The target is a STAS-like domain-containing protein from Weeksellaceae.

Target sequence: MKINILDIINSNLATNIEDGINVFNAIKEINPDSLILSFEGIKRISTAFLNESIGQYALIYNNVNTNNFVFPEDKPMFKFKVEDIIENALLGDQYDELVDNMIVSL

Starting binder: MTPEEKARLLFILQTMKFVFLRLIRRLRGFLRSPGGKDPKGRRLAYEAVEAINEPEEVVDKAFKEVMAL

Every structure and outcome here is a model's prediction, and none has been tested experimentally.

The first step makes two changes to the binder, E57→Q and F63→Y. E57 forms a salt bridge with the target's R44, while F63 only grazes the target's M77. The variant is predicted to bind far worse, and the model cannot place it reliably. Losing the salt bridge may matter, but this pairing cannot show which change is responsible. The starting design remains the baseline.

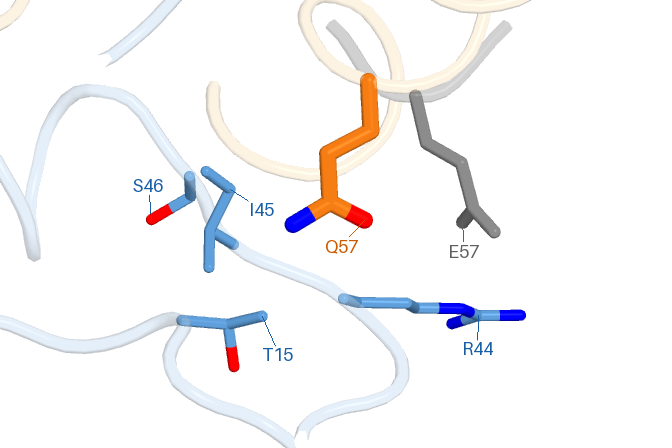
E57→Q, overlaid on the earlier pose near target R44, I45 and S46, with the old side chain gray, the new one orange and target residues blue. Dashes in these pictures mark polar contacts in a single prediction; the discussion ignores those that don't recur across predictions.

Next comes N53→F, replacing an asparagine that hydrogen-bonds to the backbone of target T15. By the model, binding becomes much less likely, with no dependable pose. A phenyl ring cannot make that bond and may be too bulky for the spot. The change is dropped.

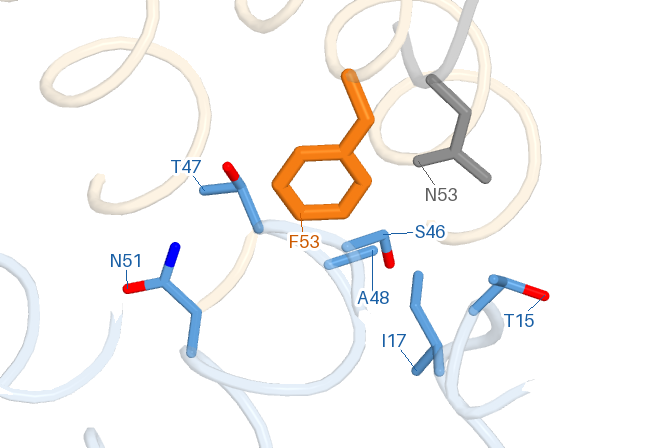
N53→F beside target T15, I17, S46 and A48.

Now E57→Q is tried alone, removing the charge that pairs with target R44. Predicted binding is far worse, and no convincing complex emerges. This change is thus enough to undo the starting design, which seems to depend on that acid. The baseline stands.

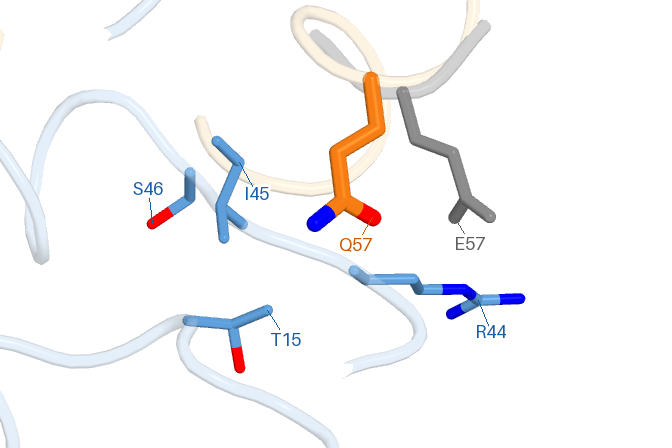
E57→Q, overlaid on the earlier pose by target R44, I45 and S46.

The following step combines E50→K with N53→D. E50 has no stable contact with the target, and N53 bonds to the backbone of target T15. The pair is predicted to bind better and becomes the baseline. K50 also stays out of contact, while D53 brushes target T15, R44 and S46. An extra acid near R44 could be favorable, but these light contacts explain little, and neither change can be credited alone.

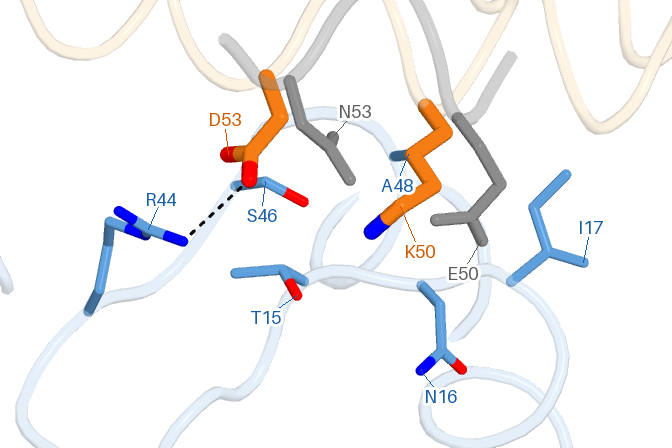
N53→D and E50→K with target T15, R44 and S46.

On the binder's first helix, R22→Y replaces an arginine that forms salt bridges with target D96 and D100, bonds to the D96 backbone and rests on V99. The model rates binding less likely, so R22 stays. Tyrosine lies against target Y95 and D96, but ring packing apparently does not repay the lost charge pairing on this acidic patch.

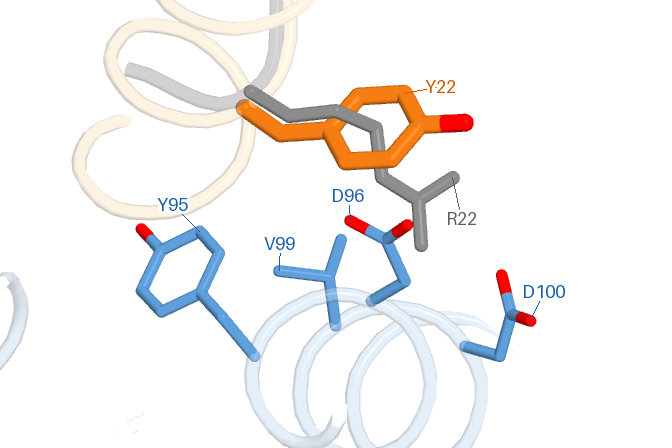
R22→Y among target Y95, D96, V99 and D100.

R28→Q shortens a side chain that makes a salt bridge with target E52 and a hydrogen bond with Q56. The result is predicted to bind much worse and is discarded. Glutamine hydrogen-bonds to target N51, E52 and the A48 backbone, and the binder's R32 picks up E52. These bonds seem a poor substitute for arginine's charge and its reach to Q56.

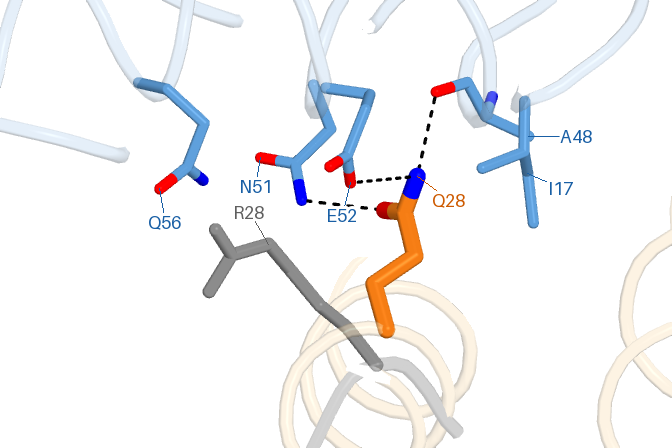
R28→Q facing target A48, N51, E52 and Q56.

F18→V and I24→R are then made together. F18 sits against target N88, Y95, L98, V99 and M102, and I24 against T47, A48 and N51. Binding is far less likely, by the model, which settles on no trustworthy pose. Valine may be too short to span its site, or arginine too large for its own. Neither is kept.

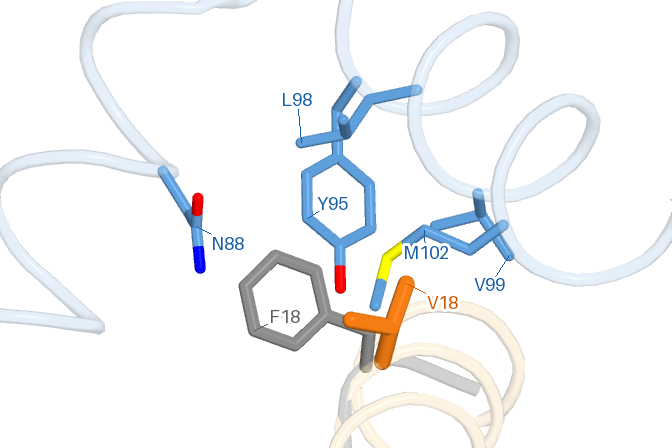
F18→V, overlaid on the earlier pose among target Y95, L98, V99 and M102.

E57→Q returns, now on a baseline carrying K50 and D53, where E57 still pairs with target R44. This time the design is predicted to bind better, and it becomes the baseline. Q57 keeps contact with R44 and adds a hydrogen bond to the backbone of target I45. Perhaps the nearby D53 now supplies enough negative charge to free position 57 for another role. The same change can have opposite effects in different backgrounds.

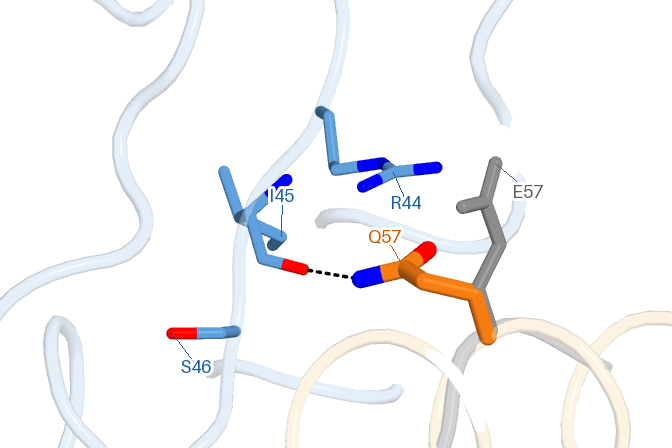
E57→Q next to target R44, I45 and S46.

R28→H again replaces the arginine spanning target E52 and Q56. Predicted binding falls sharply, and R28 is retained. Histidine touches target I17 and A48 and hydrogen-bonds to N51 and E52. Like glutamine, it is shorter and largely neutral, which strengthens the inference that this site needs a long, positive side chain.

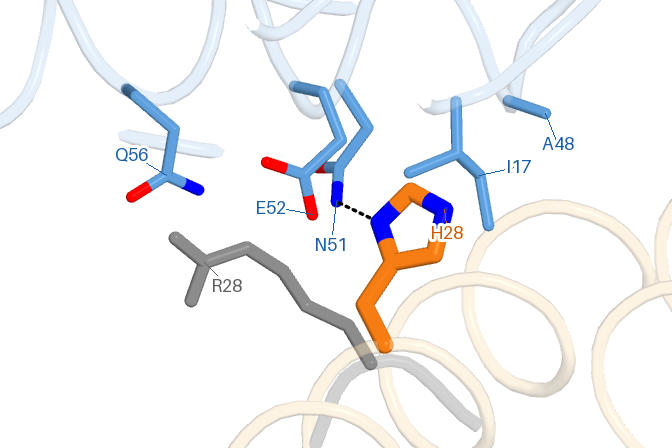
R28→H with target I17, A48, N51, E52 and Q56.

F18→K exchanges the ring lying on target N88, Y95, L98, V99 and M102 for a flexible, charged chain. The model finds this variant more likely to bind, making it the new baseline. K18 still packs against Y95, V99 and M102, and it forms salt bridges with target D84 and E87. Lysine probably suits the site because its carbon chain covers the hydrophobic surface while its tip reaches the bordering acids. The binder's R25 also gains a salt bridge with target D96.

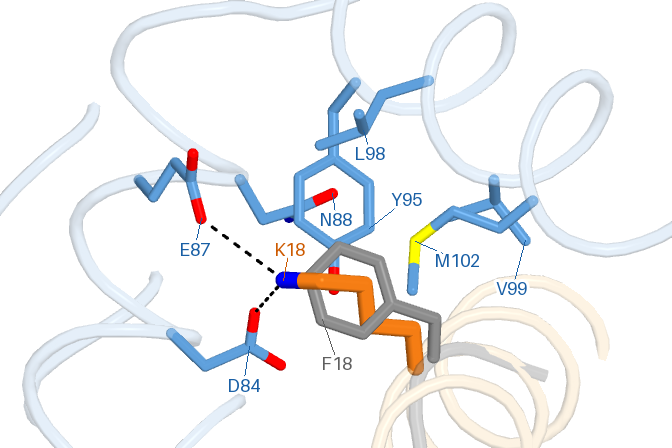
F18→K amid target D84, E87, Y95, V99 and M102.

Next door, V19→G removes a side chain that touches target I103. The design is predicted to bind far worse, its placement is uncertain, and it is set aside. Glycine gives up the hydrophobic contact and tends to destabilize helices, and either effect could be the cause.

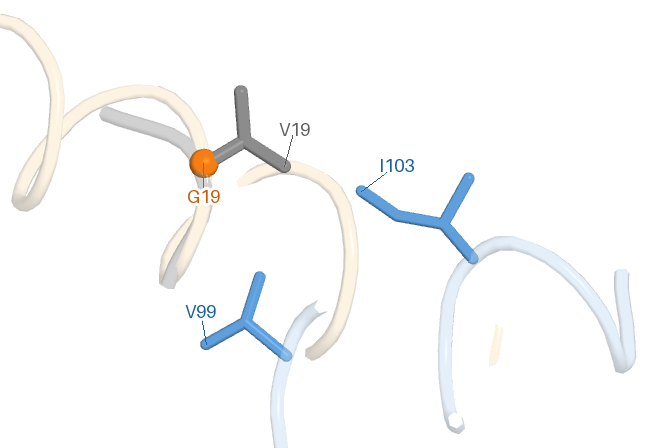
V19→G, overlaid on the earlier pose near target V99 and I103.

On the second helix, E56→L replaces a glutamate that lies against target S46, hydrogen-bonds to the side chain and backbone of T47, and pairs with K81. By the model, the variant is much less likely to bind, so E56 stays. Leucine keeps only a packing contact with T47. This polar site appears to need the bonds a carboxylate provides.

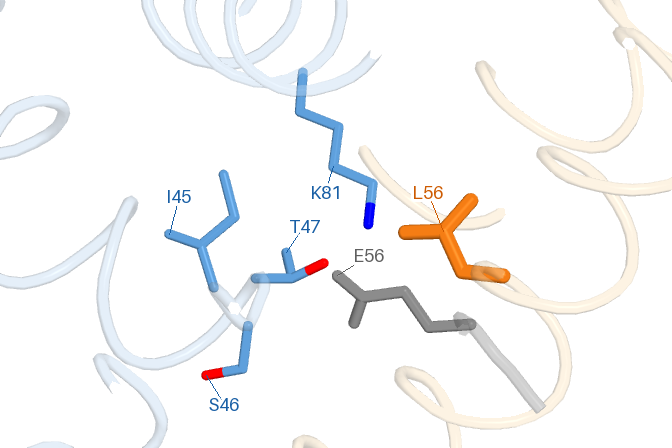
E56→L beside target S46, T47 and K81.

E54→Q neutralizes another acid paired with target R44. Predicted binding is about the same, and the baseline is kept. Q54 has no lasting contact, while the binder's Q57 moves its hydrogen bond from the target's I45 backbone to R44. With D53 and Q57 close by, this salt bridge looks dispensable.

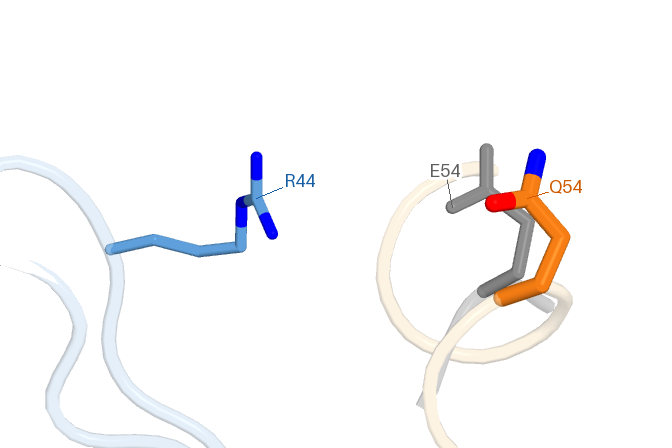
E54→Q near target R44.

E56→R reverses the charge of the residue bonded to target T47 and K81. The model predicts far worse binding and finds no reliable arrangement. Arginine cannot accept glutamate's hydrogen bonds and would be expected to repel K81, in keeping with a need for an acid here. The change is rejected.

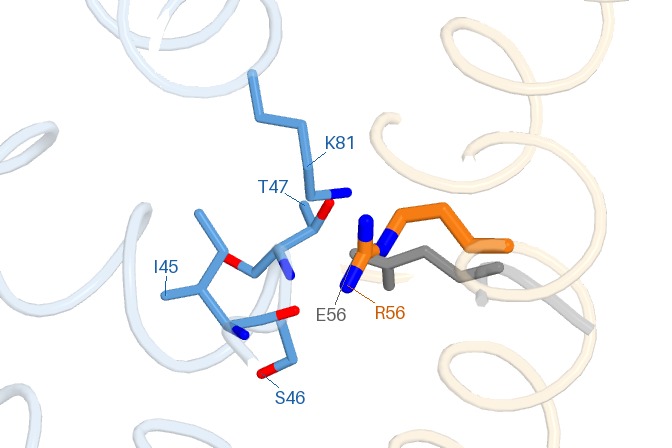
E56→R, overlaid on the earlier pose by target S46, T47 and K81.

The next step pairs D53→E with Q57→E. In the baseline, D53 forms a salt bridge with target R44, and Q57 touches R44 and bonds to the I45 backbone. Binding becomes much less likely in the model, and both are dropped. E53 now meets target A48, while E57 meets S46 and the T47 backbone. Both have left R44, and the binder's L21 loses target I85. This suggests the binder has shifted, though either change could be behind it.

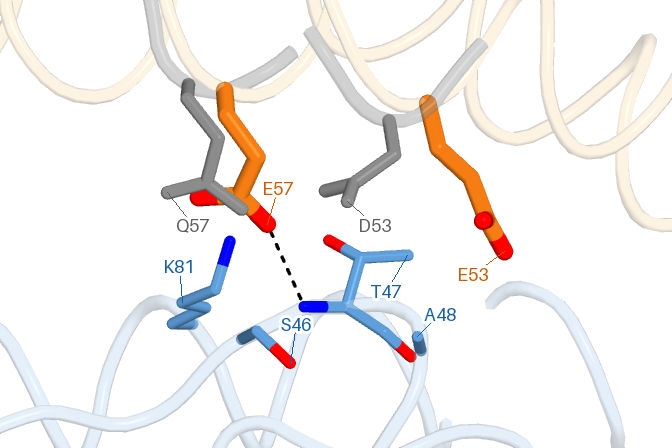
Q57→E and D53→E near target S46, T47 and A48, with the old binder overlaid on the new pose.

M67→Q alters a residue near the binder's C-terminus that has no consistent target contact. The prediction is essentially unchanged, and M67 stays. Glutamine makes no consistent contact either, so the position probably contributes little to the interface.

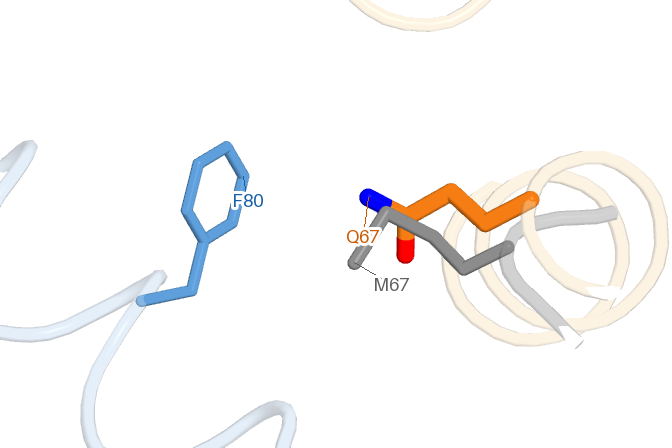
M67→Q with target F80.

K18→E and D60→A come as a pair. K18 bridges target D84 and E87 and packs against Y95, V99 and M102, while D60 pairs with target K81. The variant is predicted to bind far worse, has no credible pose and is not kept. E18 would face like charges, and alanine cannot form a salt bridge, so both could contribute.

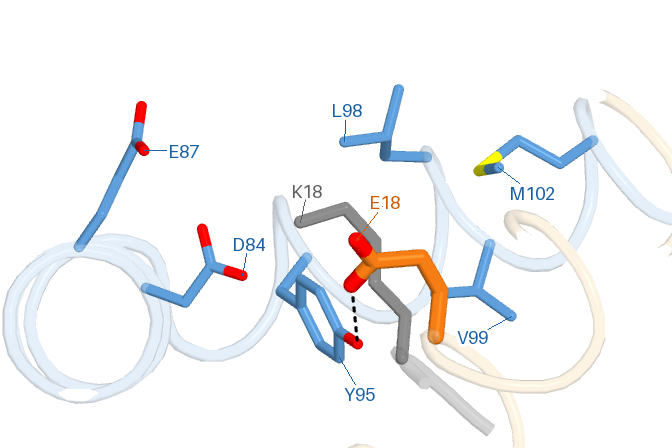
K18→E with target D84, E87, Y95, V99 and M102.

V49→D and D60→Y replace a valine resting on target I17 and the aspartate paired with target K81. The model makes binding much less likely, and the baseline holds. D49 hardly reaches target I17 and A48. Y60 spreads over target M77, F80 and K81 and hydrogen-bonds to D84, while the binder's K18 loses its salt bridges. The broader contact at position 60 seemingly cannot offset the lost packing and charge pairing, though the two changes cannot be separated.

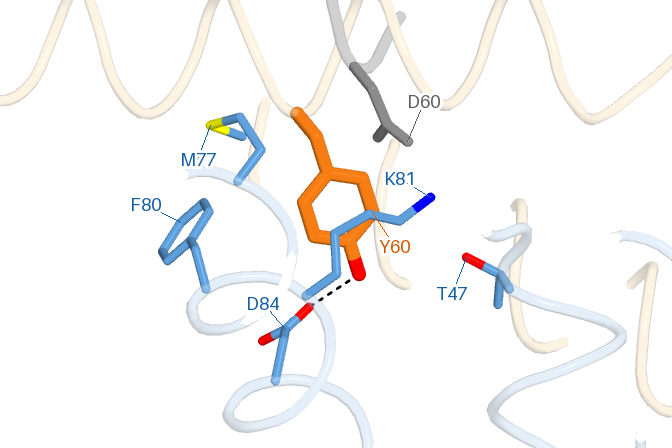
D60→Y against target M77, F80, K81 and D84.

L21→H puts a polar ring in place of a leucine nestled among target T47, D84, I85, N88 and Y95. It is predicted to bind worse and is not adopted. Histidine keeps most of that packing and hydrogen-bonds to target N51 and N88, but the binder's K18 loses target E87 and its packing on Y95. Burying a polar ring may cost more than the new bonds return.

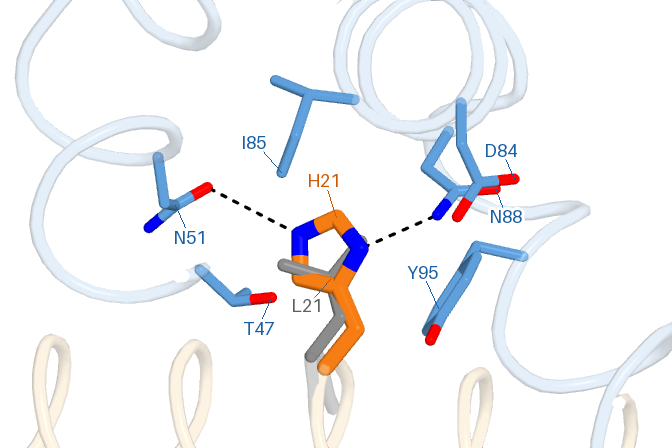
L21→H among target T47, N51, I85, N88 and Y95.

The best design overall carries F18→K, E50→K, N53→D and E57→Q. It is predicted to bind far better than the starting binder, and the model is confident in its interface.

Final binder: MTPEEKARLLFILQTMKKVFLRLIRRLRGFLRSPGGKDPKGRRLAYEAVKAIDEPEQVVDKAFKEVMAL

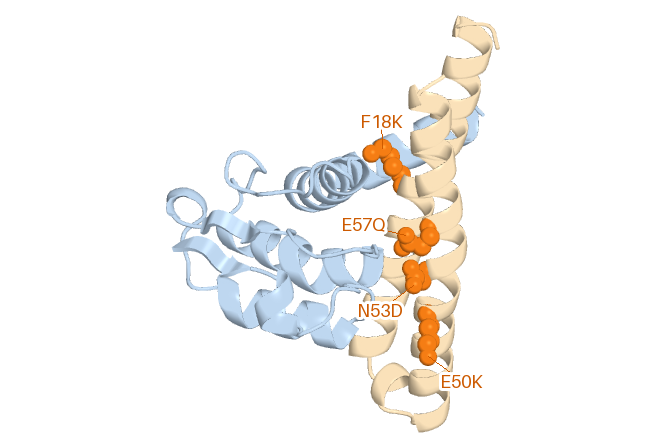
The final complex, with the target pale blue, the binder pale orange and the side chains that differ from the start shown as orange spheres.

For this target, the predictions favor a first helix that combines hydrophobic packing with long, positive side chains. That means lysine at binder position 18 for target D84 and E87, arginine at 22 for D96 and D100, and arginine at 28 for E52 and Q56. Binder L21 fits against target I85 and Y95, and V19 against I103. Binder F11 and T15 also cover target M102 and L106, though neither was varied.

On the second helix, the predictions favor glutamate at 56 for target T47 and K81. Near target R44, they favor aspartate at 53 with glutamine at 57, a combination seen only alongside K50. Binder V49, I24 and D60 look worth keeping, although they were changed only in pairs, while positions 54 and 67 tolerate glutamine.

The changes to avoid are neutral replacements at 22 or 28, loss of the acid at 56, glycine at 19, a polar ring at 21 and a bulky ring at 53. Removing the acid at 57 is also disfavored in the starting background. In these models, new hydrogen bonds often fail to make up for a well-placed charge or a snug hydrophobic fit.